Substitutions in a nanobody directed at an MmcQ/YjbR family protein

A loop phenylalanine, ringed by side chains from all three nanobody CDRs, marks the modelled binding site on the target, an MmcQ/YjbR family DNA-binding protein from Bacteroidota. All structures and outcomes here are computed, not measured.

Target sequence: MTSYDFIIDLLYPLELRQRKMFGVDAYYIEDKMVFALREKNHNIIDNGIWIATTKQHHQKLKHTFKTIKPIETIGIKSWLMLPASSDIFEYEVQLLVHLIRMRSPLIGIIPKSQISKK

Starting nanobody: EVQLVESGGGLVQPGGSLRLSCAASRFLSSFIGLYWVRQAPGKGLEWVSEIETDDGTTKYPDSVKGRFTISRDNAKNTLYLQMNSLRPEDTAVYYCAAVDLNYYDSDDDGYFAYRGQGTLVTVSS

Numbering is sequential along each chain and follows no antibody scheme. The phenylalanine, target F22, initially contacts binder I32, Y35, E50, E52 and V99. Acidic CDR2 residues face target R38 and K40, while CDR3 reaches target W50, W79 and the loop around K112. Each variant is made from and compared with the parent, the best design so far.

The complex between the target and the Y103->W variant is predicted to be about as tight as the parent's. Both rings at this CDR3 position rest on target K112, and tryptophan adds packing and backbone hydrogen bonding with target S113. Binder Y104, however, loses contact with target Y28, P111 and K112, so gains and losses may cancel. Y103 stays.

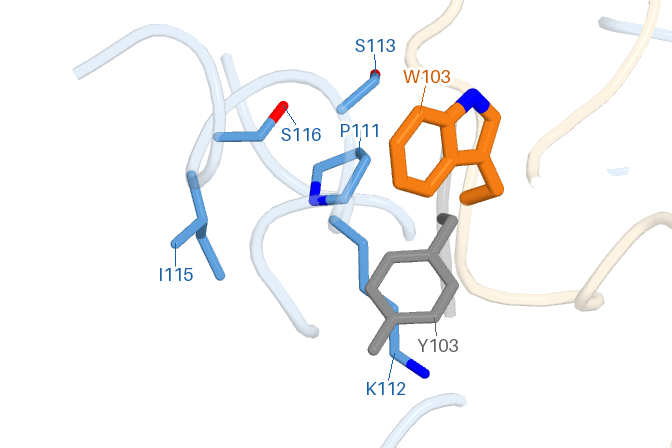
Y103->W near target P111, K112 and S113, with the old side chain gray, the new one orange and target residues blue. Throughout, dashed lines are the polar contacts of just the one model drawn; the text counts only contacts that most of the models share.

Introducing E52->L is expected to lower binding sharply. In CDR2, the glutamate lies against target F22, hydrogen-bonds to the G23 backbone and forms a salt bridge with K40. The variant cannot be placed reliably on the target, probably because leucine offers those polar partners nothing. The parent stands.

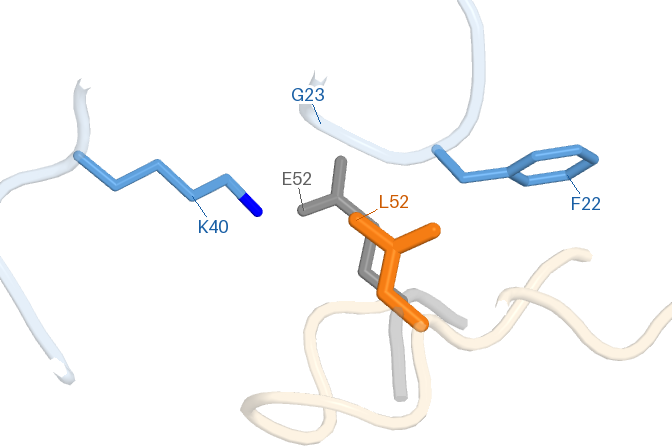
E52->L beside target F22, G23 and K40.

Checked in silico, G33->L + D105->Y looks like a downgrade. In the parent, G33 of CDR1 grazes target F22, and the backbone of D105 in CDR3 hydrogen-bonds to target R19. Both substitutions add bulk, but with no dependable model of the complex, neither can be singled out. Both are dropped.

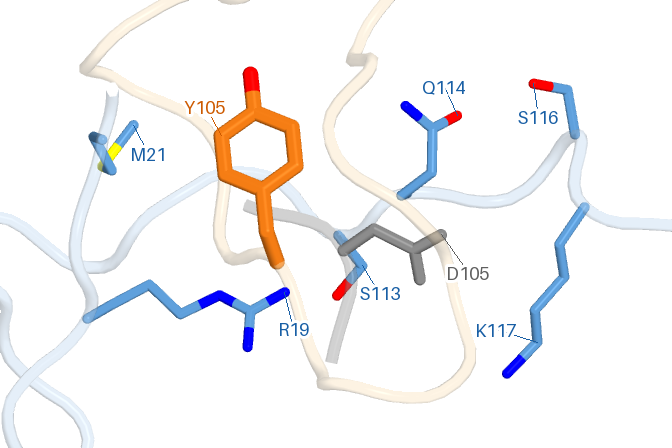
D105->Y with target R19, M21 and Q114.

With A113->G on the binder, predicted binding is up against the parent. The CDR3 alanine only brushes target I115, and glycine has no persistent target contact, but neighbouring binder F112 now settles against target R19. The extra backbone freedom of glycine may let the loop adjust. This variant becomes the parent.

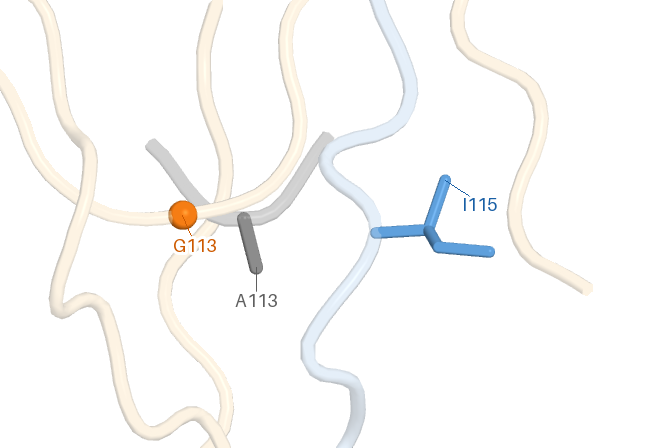
A113->G near target I115.

The binder with I32->V is predicted to underperform the parent by a wide margin. The CDR1 isoleucine fits against target F22 and V24, whereas the valine variant has no well-defined binding mode. Valine keeps the branching but is a carbon shorter, and may underfill this hydrophobic spot. I32 is retained.

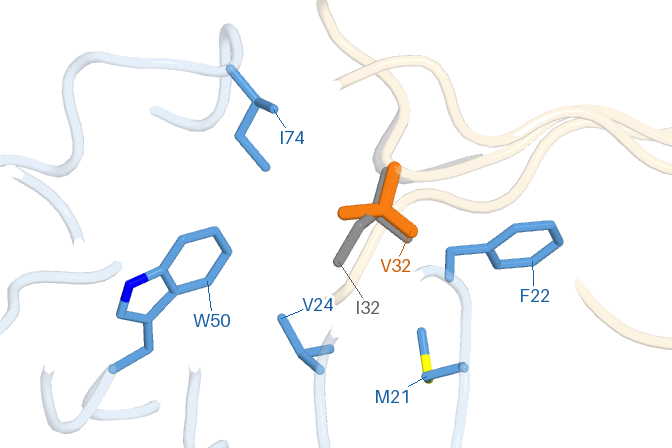
I32->V among target M21, F22, V24, W50 and I74.

Taken as a pair, I32->L + D107->S is expected to bind less tightly than the parent. Leucine keeps target F22 but trades V24 for M21, and CDR3 position 107 has no stable contact before or after. Binder E52 loses its hydrogen bond to target G23, although binder S30 and D55 gain contacts with target G75 and H42, respectively. Altered branching at position 32 is a plausible cause, but is not tested alone. Neither substitution is kept.

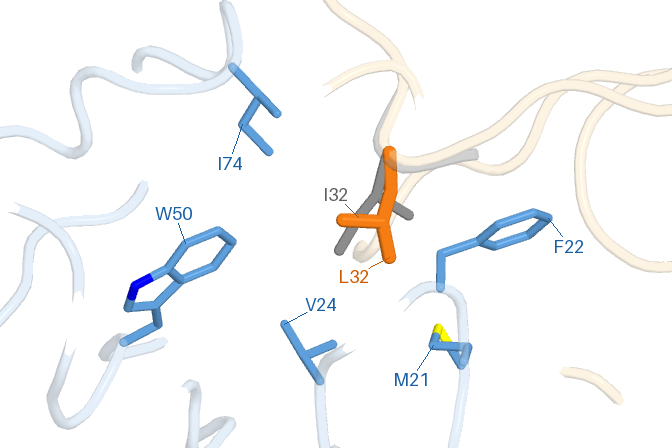
I32->L among target M21, F22, V24, W50 and I74.

The complex between the target and the L101->K variant is computed to be far weaker than the parent's. L101 in CDR3 nestles among target W50, I76 and W79, and the lysine variant finds no convincing placement. Burying a charge among these nonpolar side chains is probably costly, and leucine stays.

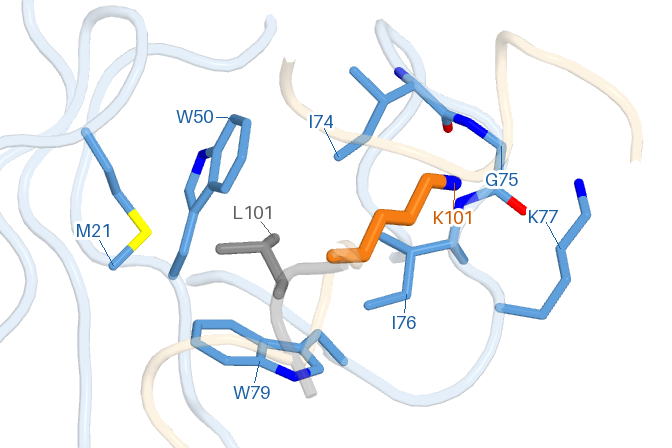
L101->K, laid onto the parent's pose, with target W50, I76 and W79.

Introducing Y35->W + N102->W is predicted to lower binding greatly. Y35 in CDR1 touches target F22, while N102 in CDR3 hydrogen-bonds to target S78 and W79. The variant's position on the target is uncertain. Crowding beside F22, loss of the compact amide or both could be responsible, and the pair is discarded.

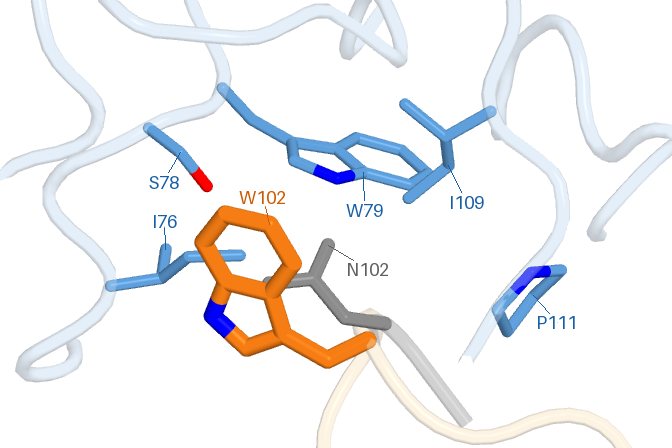
N102->W near target S78, W79 and I109.

In silico, I32->P + D100->K looks like a severe downgrade. Binder I32 contacts target F22 and V24, while D100 in CDR3 merely skims target I76, and no reliable complex emerges after the change. Proline restricts the backbone and lysine reverses a charge, so either could disturb its loop. The parent is unchanged.

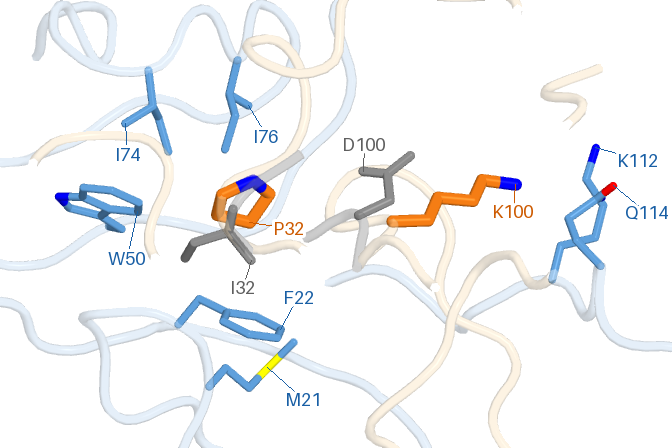
I32->P + D100->K with target F22, W50, I76 and K112.

With S30->N + Y104->M, modelled binding rises above the parent's. Position 30 in CDR1 has only glancing contact with target G75 either way. In CDR3, the tyrosine lies on target Y28 and P111, whereas methionine reaches target M21 and M33. Binder D54 gains packing with target K40 and binder D105 with target P111, while binder F112 leaves target R19. A flexible nonpolar chain may suit these strand methionines, although the two substitutions are not separated. Both are carried forward.

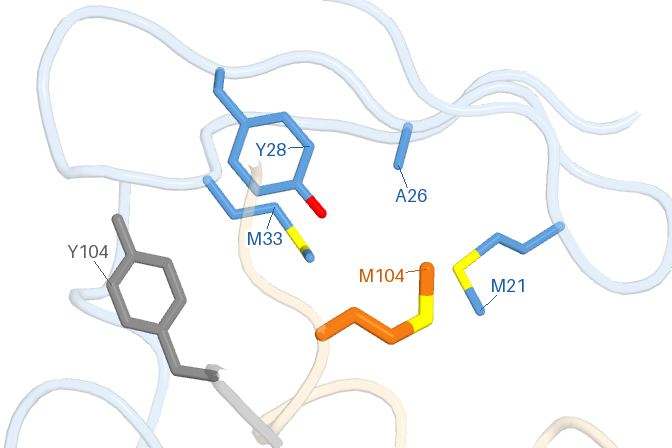
Y104->M, with the old binder laid onto the new pose, near target M21, Y28 and M33.

The binder with E50->W falls far short of the parent in predicted binding. This CDR2 position contacts target F22 with either side chain, but the nanobody shifts on the target. Binder E52 loses its hydrogen bond to target G23, and binder D54 and D105 lose their packing with target K40 and P111, though binder M104 gains a backbone hydrogen bond with target K112. The indole seems too large for the space beside F22, and E50 stays.

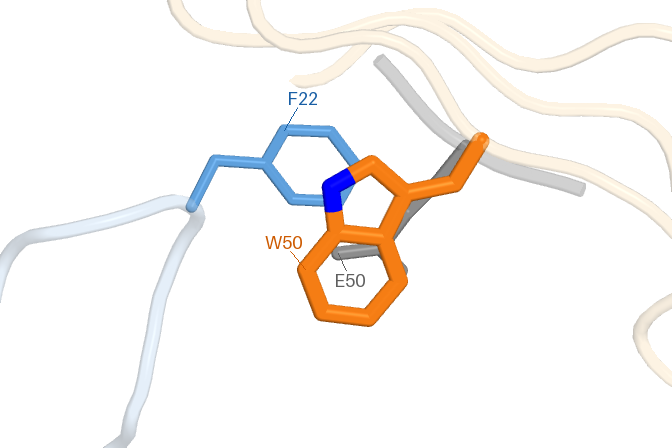
Binder E50->W beside target F22.

Taken together, D55->E + V99->I is expected to bind much less tightly than the parent. D55 in CDR2 forms a salt bridge with target K40 and leans on H42, while V99 in CDR3 contacts target F22. Each substitution adds just one carbon, yet the variant has no trustworthy bound arrangement, suggesting a close fit at one or both sites. Neither is adopted.

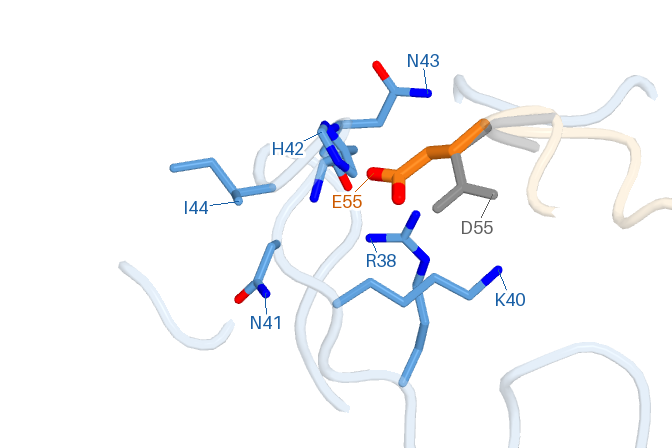
D55->E, laid onto the parent's pose, with target R38, K40, H42 and N43.

The complex between the target and the E52->H variant is predicted to be tighter than the parent's. Histidine still lies against target F22, but hydrogen-bonds to the backbone of F22 instead of G23 and replaces the K40 salt bridge with a hydrogen bond. Binder T53, Y103 and F112 gain contacts with target I74, Q114 and R19, respectively, while binder D105 leaves target P111. Alongside the leucine result, this suggests that position 52 needs hydrogen bonding more than negative charge. H52 enters the parent.

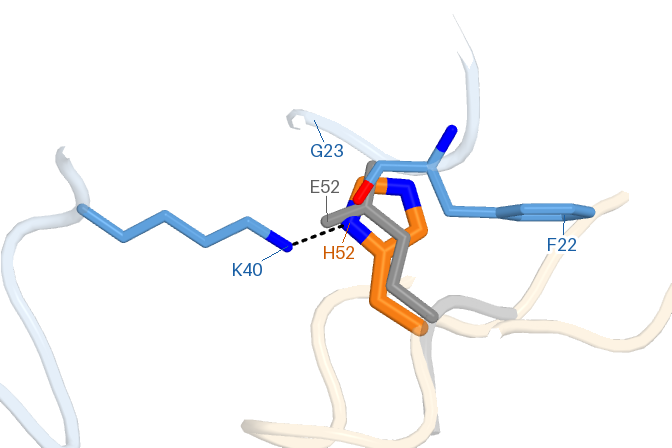
E52->H beside target F22, G23 and K40.

Introducing D55->S is computed to lower binding substantially. In this parent, D55 has only marginal contact with target R38, K40, H42 and N43, and serine stays similarly close to all but R38. Binder I32 gains target I74, and binder Y103 exchanges a hydrogen bond to target Q114 for contacts with S113. These changes do not explain so large a loss, though longer-range attraction to the basic patch may matter. D55 remains.

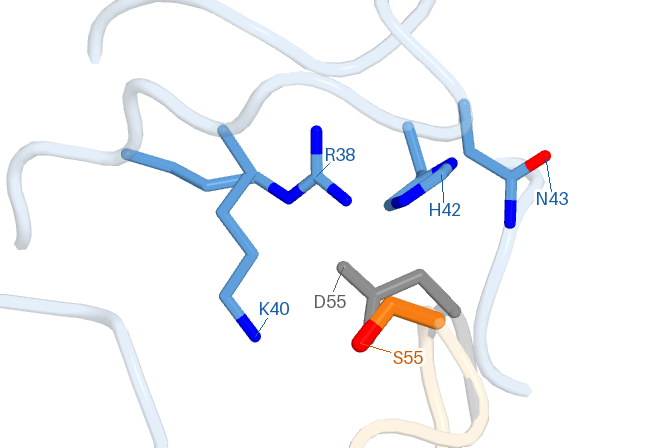
D55->S with target R38, K40, H42 and N43.

Checked computationally, D107->G looks about neutral. The backbone of this CDR3 aspartate now hydrogen-bonds to target R19, which glycine only grazes. That bond appears to contribute little, and the parent is kept.

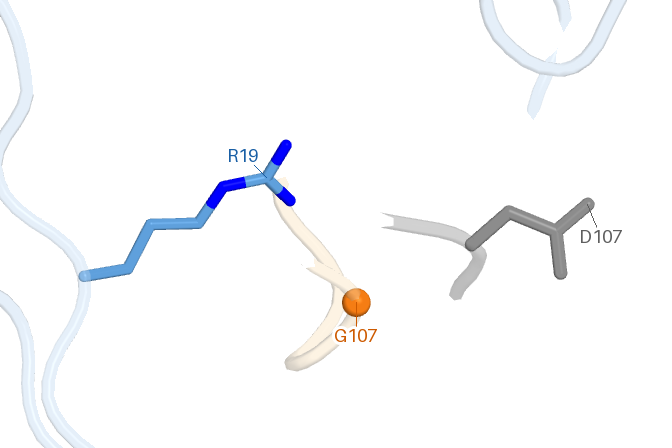
D107->G near target R19.

The best design overall carries S30->N + E52->H + Y104->M + A113->G. It is predicted to bind far better than the start, and its interface is modelled with confidence.

Final nanobody: EVQLVESGGGLVQPGGSLRLSCAASRFLSNFIGLYWVRQAPGKGLEWVSEIHTDDGTTKYPDSVKGRFTISRDNAKNTLYLQMNSLRPEDTAVYYCAAVDLNYMDSDDDGYFGYRGQGTLVTVSS

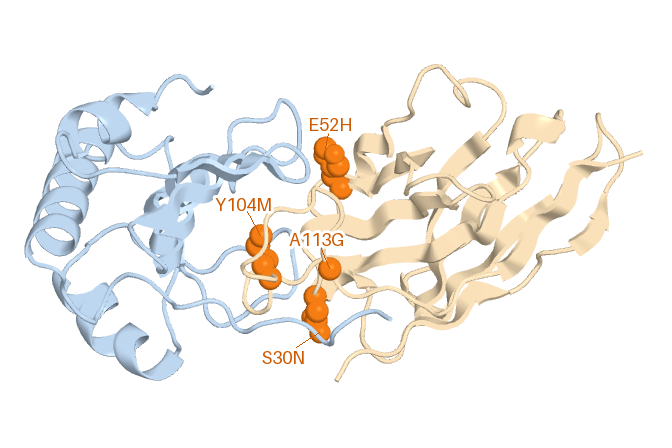
The whole final complex, with the target pale blue, the binder pale orange and side chains that differ from the start as orange spheres.

The predictions favor a snug enclosure of target F22 by binder I32, Y35, E50, H52 and V99. Isoleucine is preferred at 32, and position 52 suits a side chain that both packs and hydrogen-bonds. Near target R38 and K40, they favor aspartates, with D54 making salt bridges and D55 mattering even when its contacts are slight.

In CDR3, the favored arrangement puts nonpolar L101 against target W50, I76 and W79, the N102 amide at target S78 and W79, and glycine at 113. Methionine at 104, tested only with N30, lies by target R19 and M21, while binder positions 103 and 107 tolerate the single substitutions tried. The predictions argue against charge at 101, a smaller side chain at 32, great bulk at 50, a purely nonpolar residue at 52 and loss of the aspartate at 55.